Nanobody designs against a Burkholderiales phage tail assembly chaperone

Target, a phage tail assembly chaperone from Burkholderiales: MFNLTPSETFKETVKIQVKTESGSWREESFTAIFQRSDEERRQELHNKPFAEVVEEFLVGWEMKDLQRMPVEFTPDNKAAFMRLPAAVRETAITYLRTNAGAKEKN

Starting nanobody, numbered sequentially along the chain: EVQLVESGGGLVQPGRSLTLSCAASGFTFIVYTMGWYRQAPGKQRELVAAINRGGINYADSVKGRFTISRDNAKNSIYLQMNSLRPEDTALYYCAAQGFLDYDKYWGQGTQVTVSS

The predicted pose of the binder on its target:
Amino acid sequence: MFNLTPSETFKETVKIQVKTESGSWREESFTAIFQRSDEERRQELHNKPFAEVVEEFLVGWEMKDLQRMPVEFTPDNKAAFMRLPAAVRETAITYLRTNAGAKEKN
Amino acid sequence: EVQLVESGGGLVQPGRSLTLSCAASGFTFIVYTMGWYRQAPGKQRELVAAINRGGINYADSVKGRFTISRDNAKNSIYLQMNSLRPEDTALYYCAAQGFLDYDKYWGQGTQVTVSS
């Protein structure tokens, strides 16, 4: 069954590789809250910079910092997130991958 | 350039109190997790307290005695240290850490010595 309520949000886990102080890599994750879009809009998004996709469609998160304290979804924190190229890339890719499936009606 | 400048260290007697300050510049203060770390001679640097807008975390050894606070208008954090003990003697460092970044910015440290 298709979800026909495109104004709704959905949650997805985003995984980001982060280099530790010792030089090894560790996977960090957070739950992204995304705004749905229909197939026509989704096709348009494949030609847009990742930052533009994340700015428009990332509308919340459940995230902790590396001291395991909550990071609230605020304009200041989103702006800081947007300055992290790997985080933006992985978030956009996750959205484009998971926002698929619904066909446009009419 | 990122700068973190600690102040307020000194020599105090056991049981007394001391307040440390850290003034920050060169980054967007409100989005960083700020913290106090300490290092005694011959020991590894350890977390004392950390603060972001969503919470505060203390090392077990200082809970109930130390209070971290944050003034976003002055780009500063503070550590109120009460009931000081000789084992609190250390070089205390201010640190700033972005979320999703294990690397930290460090200040130069301020010495706290608790002795009779």

All structures and changes in binding described here are computed predictions, not measurements.

Design 1. The edit is Ile51→His in the binder's CDR2, where the isoleucine only grazes target Met69. Checked in silico, it looks like a large downgrade, and the starting design remains the current lead. The variant has no reliable placement on the target. So slight a contact hardly explains the loss; the isoleucine may instead support the loop through hydrophobic packing that a polar ring cannot supply.

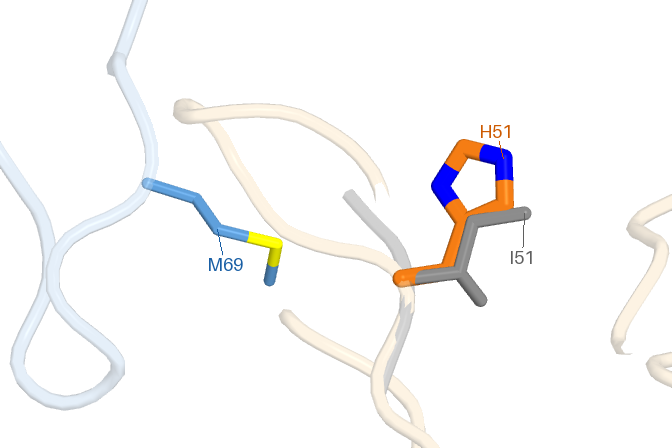
Ile51→His near target Met69, laid onto the earlier design's pose, with the old side chain gray, the new one orange and target residues blue. Here and below, any dashes link polar atoms that lie close in one sampled model; only those that persist from model to model count as bonds in the text.

Design 2. Gly55→Leu adds a side chain at a CDR2 position that also brushes target Met69. The mutant is predicted to be strongly affinity-reducing and is dropped. No dependable bound structure emerges. Glycine takes little room and allows unusual backbone angles, so leucine may crowd the target or distort the turn.

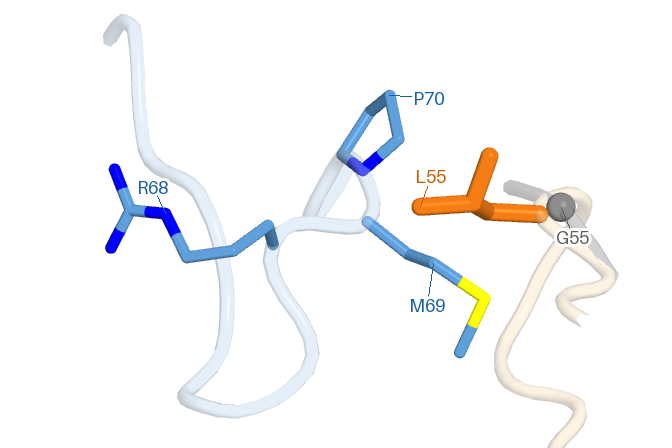
Gly55→Leu laid onto the earlier design's pose, with target Arg68, Met69 and Pro70.

Design 3. Gln97→Phe replaces a CDR3 residue that hydrogen-bonds to target Gln67. With it introduced, the computed affinity falls sharply, so Gln97 stays. The position of the binder becomes uncertain. A phenyl ring cannot replace the amide's hydrogen bond, and it probably fits poorly beside a polar target residue that also bonds to binder Tyr37.

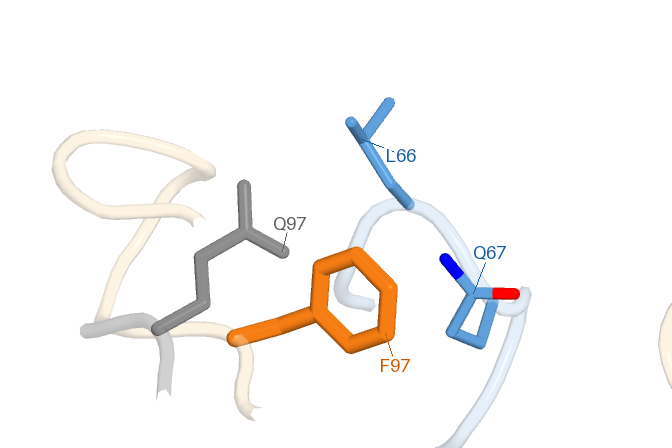
Gln97→Phe beside target Leu66 and Gln67.

Design 4. Arg53→Ser shortens a CDR2 residue that has no lasting contact with the target. The Ser53 form is predicted to perform better than the current lead and takes its place. Serine lightly touches target Glu72 and Asn77. These contacts seem too slight to explain the gain, which may come from removing a long, charged side chain that has no stable partner.

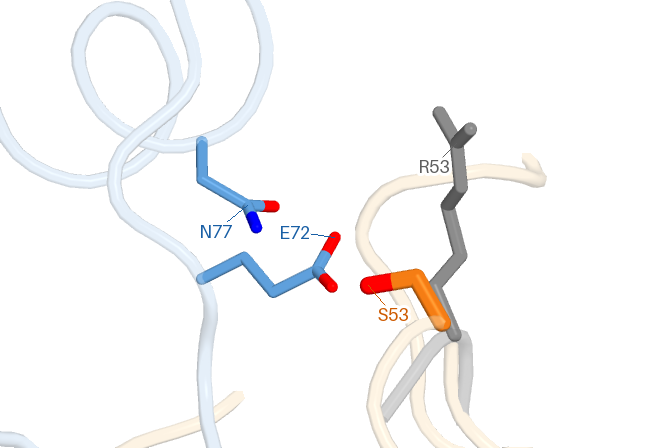
Arg53→Ser with target Glu72 and Asn77.

Design 5. Two CDR3 edits come together, Leu100→Phe and Tyr102→Pro. The leucine rests against target Leu84, while the tyrosine lies on target Val18, Thr20 and Leu66 and hydrogen-bonds to Glu28. Placed in the current lead, the pair shifts predicted binding unfavorably, and neither is kept. Phe100 reaches target Ile16, Glu28, Phe30, Met63, Phe81 and Leu84, but Pro102 retains only Thr20. Losing the tyrosine's interactions may outweigh the phenylalanine's wider reach, though the two effects cannot be separated here.

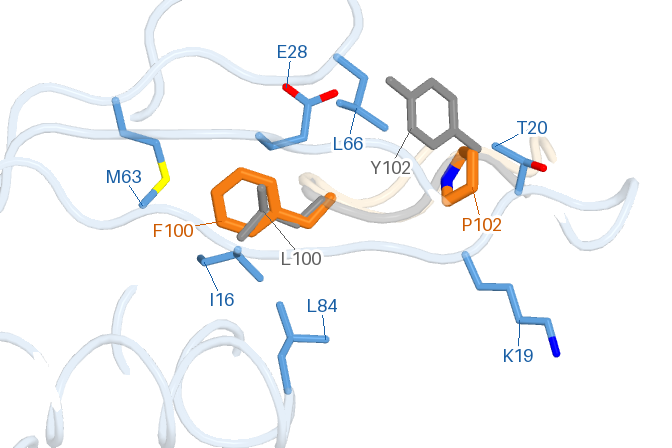
Leu100→Phe and Tyr102→Pro among target Ile16, Thr20, Glu28, Met63, Leu66 and Leu84.

Design 6. Tyr102→Glu changes only the binder tyrosine that covers target Val18, Thr20 and Leu66 and bonds to Glu28. In silico this looks like a downgrade, and the tyrosine is retained. Glutamate contacts target Thr20 and Leu66 and forms a salt bridge with Arg26. Elsewhere, binder Thr33 gains packing against target Asp65, and binder Phe99 against target Asn77. However, the Val18 contact is gone and a negative charge now sits near Glu28, which probably costs more than the salt bridge returns.

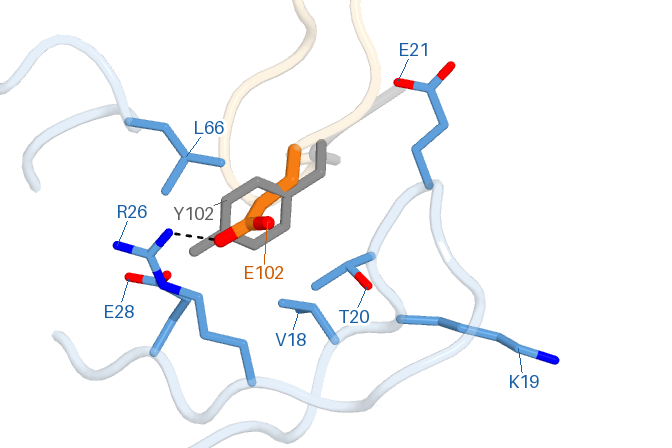
Tyr102→Glu with target Val18, Thr20, Arg26, Glu28 and Leu66.

Design 7. Asn52→Tyr alters a CDR2 residue that lies against target Met69 and hydrogen-bonds to both Asp65 and the backbone of Pro70. The prediction classes this mutant as strongly affinity-reducing, and it is set aside. There is no trustworthy complex to inspect. The compact amide appears matched to its polar partners, whereas a tyrosine ring would need more room and hold its hydroxyl much farther out.

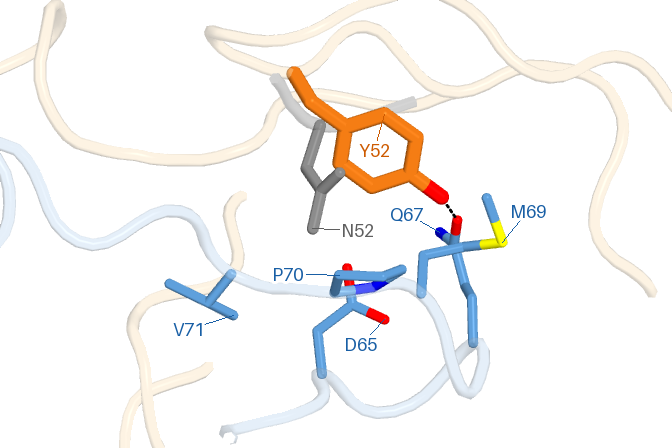
Asn52→Tyr with target Asp65, Gln67, Met69, Pro70 and Val71.

Design 8. Asp101→Val and Asp103→Phe replace two CDR3 acids that skim target Leu66 and Glu21, respectively. With both introduced, the predicted affinity rises, and this design becomes the current lead. Val101 makes only glancing contact with target Leu66 and Leu84, as does Phe103 with Glu21. Nearby, new packing joins binder Gln97 to target Leu66, binder Phe99 to target Asn77, and binder Leu100 to target Met63. Shedding negative charge beside a hydrophobic patch and a glutamate may let the loop settle better, but neither edit can be credited alone.

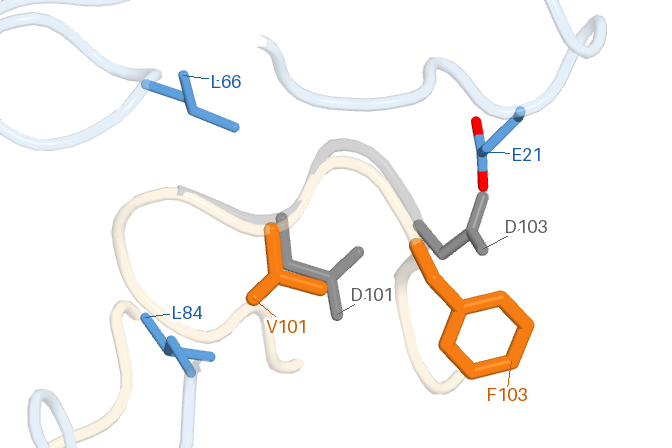
Asp101→Val and Asp103→Phe with target Glu21, Leu66 and Leu84.

Design 9. Tyr102→Ile puts a branched aliphatic side chain where the binder's ring now meets target Val18, Thr20, Arg26 and Leu66 and bonds to Glu28. The Ile102 form is expected to perform worse than the current lead and is not carried forward. Isoleucine keeps Thr20, Arg26 and Leu66 but loses Val18 and the hydrogen bond. Hydrophobicity alone seems insufficient at a site that also rewards reach and a hydrogen-bond donor.

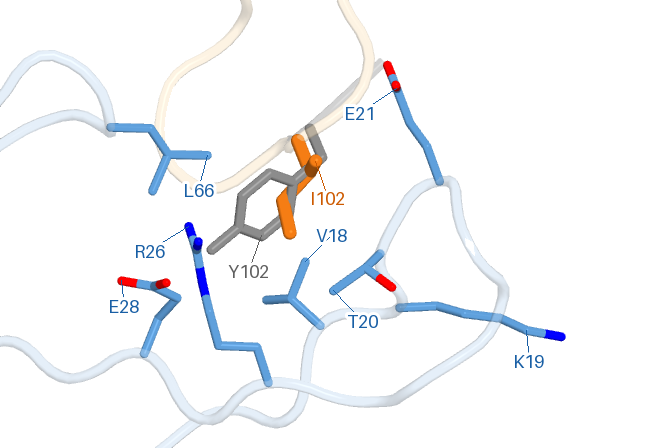
Tyr102→Ile with target Val18, Thr20, Arg26, Glu28 and Leu66.

Design 10. Phe103→Tyr adds a hydroxyl to the CDR3 ring that just reaches target Glu21. Placed in the current lead, it leaves modelled binding about where it was, so Phe103 stays. Tyrosine makes the same faint contact. The hydroxyl apparently finds no useful partner, as might be expected at the edge of the interface.

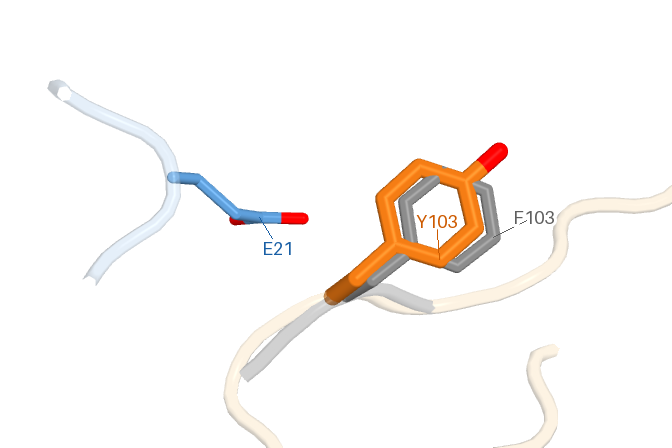
Phe103→Tyr near target Glu21.

Design 11. Ser53→Met lengthens a CDR2 side chain that now only brushes target Glu72. Checked in silico, the edit looks like a wash, and Ser53 remains. Methionine has no persistent target contact, although binder Lys104 gains a salt bridge to target Glu21. Since short and long neutral residues fare alike, the earlier gain at this position more likely reflects losing arginine, perhaps its charge, than anything specific to serine.

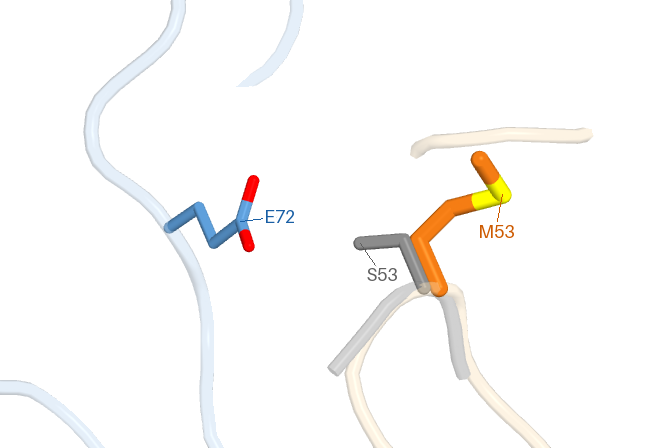
Ser53→Met near target Glu72.

Design 12. Asn52→Asp puts an acid in place of the CDR2 amide that contacts target Met69 and bonds to Asp65 and the Pro70 backbone. The computed classification is strongly affinity-reducing, and Asn52 is kept. The binder finds no convincing bound arrangement. Aspartate has nearly the same shape, but it lacks the donor group and would face the negative charge of target Asp65. Together with the tyrosine result, this suggests that the site needs both a compact shape and hydrogen-bond donation.

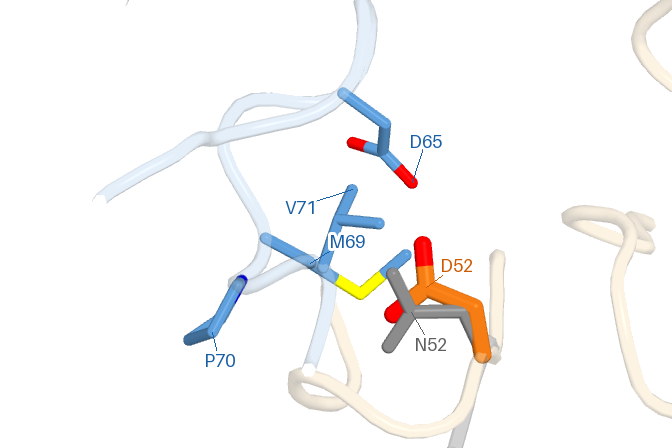
Asn52→Asp laid onto the earlier design's pose, with target Asp65, Met69, Pro70 and Val71.

Design 13. Leu100→Asn changes a CDR3 residue nestled against target Met63, Phe81 and Leu84. With asparagine introduced, the predicted affinity drops steeply, and the current lead is unchanged. The complex is too uncertain for new contacts to be assigned. The two side chains are similar in size, so the likely problem is polarity: an amide would give up its water without finding good partners among these nonpolar residues.

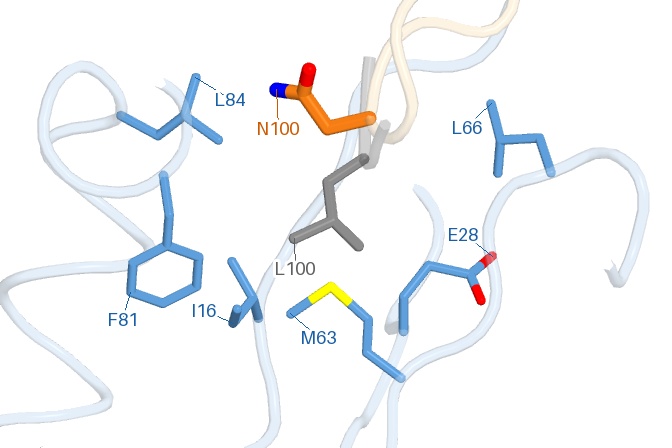
Leu100→Asn among target Ile16, Met63, Leu66, Phe81 and Leu84.

Design 14. Phe99→Asn replaces the neighboring CDR3 ring, which contacts target Met63, Asp65, Val71, Asn77, Ala80 and Phe81. The Asn99 form is predicted to perform worse than the current lead and is discarded. Asparagine makes only loose contact with target Met63, Lys64, Asp65, Val71 and Leu84, and binder Leu100 loses its packing against target Met63. The ring probably fills a largely hydrophobic hollow and helps position the next residue in the loop.

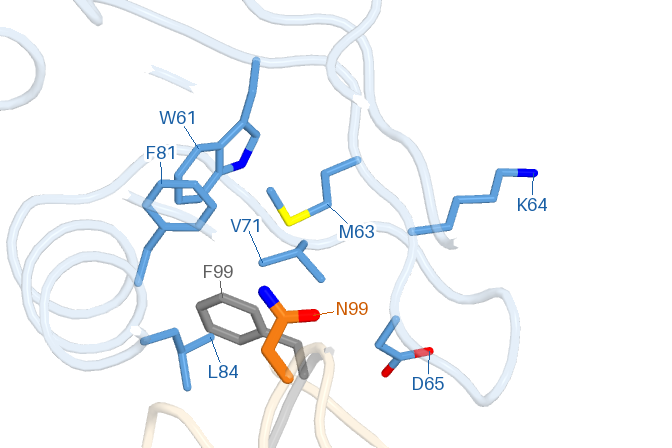
Phe99→Asn among target Met63, Lys64, Asp65, Val71, Phe81 and Leu84.

Design 15. Tyr102→Trp is paired with Lys104→Ala in CDR3. The tyrosine spans target Val18, Thr20, Arg26 and Leu66 and bonds to Glu28, while the lysine is linked to target Glu21 by a backbone hydrogen bond. Placed in the current lead, the edits shift computed binding very unfavorably, and both are dropped. Trp102 keeps the tyrosine's partners, including the bond to Glu28, whereas Ala104 has no sustained contact. The lost Glu21 link may matter, or the larger indole may strain the fit; this design does not distinguish between them.

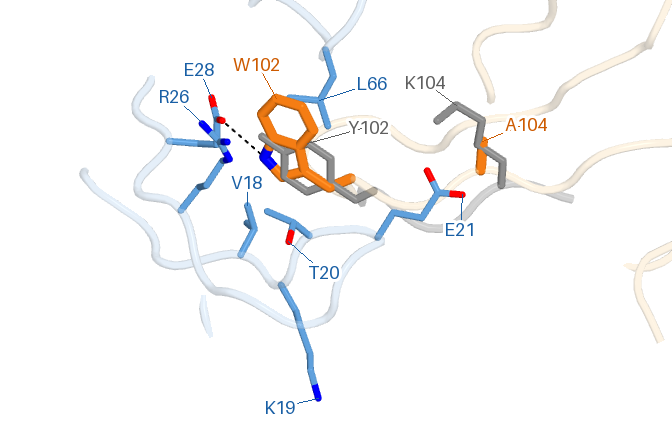
Tyr102→Trp and Lys104→Ala with target Val18, Thr20, Glu21, Arg26, Glu28 and Leu66.

Design 16. Gly98→Leu adds a side chain at a CDR3 position with no regular target contact. In silico it looks like an upgrade, and the design becomes the current lead. Leu98 settles against target Leu84, and binder Val101 now packs there too. The gain plausibly comes from covering more of the hydrophobic surface already engaged by binder Leu100. The same substitution has the opposite predicted effect at binder position 55, so each glycine has to be judged by its surroundings.

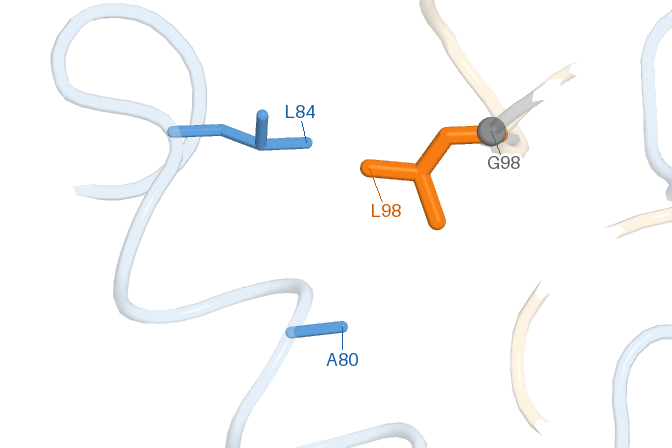
Gly98→Leu with target Ala80 and Leu84.

Design 17. Phe103→Asn exchanges the CDR3 ring that grazes target Glu21 for a small amide. The mutant is predicted to be roughly affinity-neutral, and the current lead keeps Phe103. Asparagine sits more closely against Glu21, without evident benefit. With phenylalanine, tyrosine and asparagine all comparable, an aromatic ring seems unnecessary here.

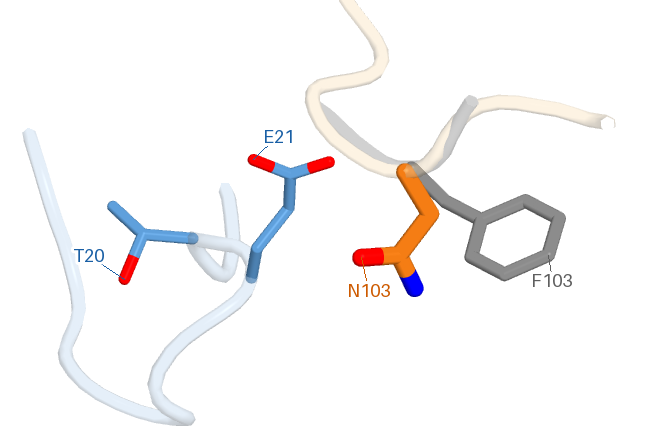
Phe103→Asn with target Thr20 and Glu21.

The best design overall is design 16, which carries Arg53→Ser, Gly98→Leu, Asp101→Val and Asp103→Phe. It is predicted to bind far better than the starting nanobody, and its interface is modelled with confidence.

Final sequence: EVQLVESGGGLVQPGRSLTLSCAASGFTFIVYTMGWYRQAPGKQRELVAAINSGGINYADSVKGRFTISRDNAKNSIYLQMNSLRPEDTALYYCAAQLFLVYFKYWGQGTQVTVSS

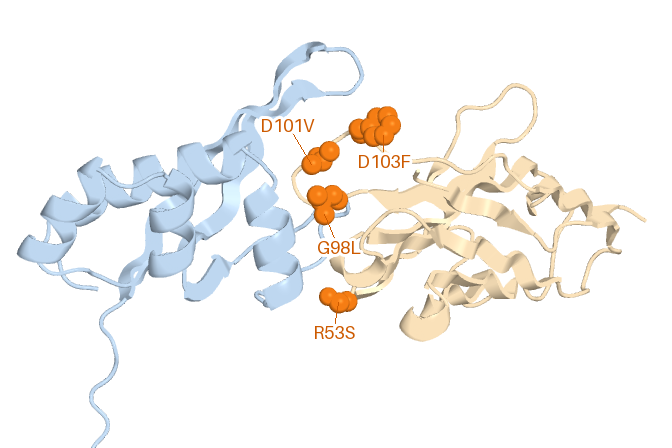
The whole final complex, with the target pale blue, the binder pale orange and the side chains that differ from the start as orange spheres.

Against this target, the predictions favor a hydrophobic stretch in CDR3 covering the surface around target Met63, Phe81 and Leu84. On the binder, that means leucine at 98, a large nonpolar side chain such as phenylalanine at 99, and a hydrophobic one such as leucine at 100, with Val101 alongside. Position 102 does best with tyrosine, which combines broad packing over target Val18, Thr20, Arg26 and Leu66 with a hydrogen bond to Glu28.

The favored polar contacts come from neutral amides: binder Asn52 for target Asp65 and the Pro70 backbone, and binder Gln97 for target Gln67. Binder Thr33 and Tyr37 add to this network, and binder Ile30 and Val31 rest against target Asp76, though none of these four is varied. Binder Ile51 and Gly55 appear worth preserving despite their slight contacts, and keeping Lys104 near target Glu21 is prudent, although its contribution is not isolated. Binder positions 53 and 103 tolerate neutral residues of quite different sizes.

The predictions argue against arginine at binder position 53, the pair of aspartates at 101 and 103, and acids at 52 or 102, where they face the target's own carboxylates. They also disfavor aromatic rings in place of the amides at 52 and 97, and small polar side chains at the hydrophobic positions 99 and 100.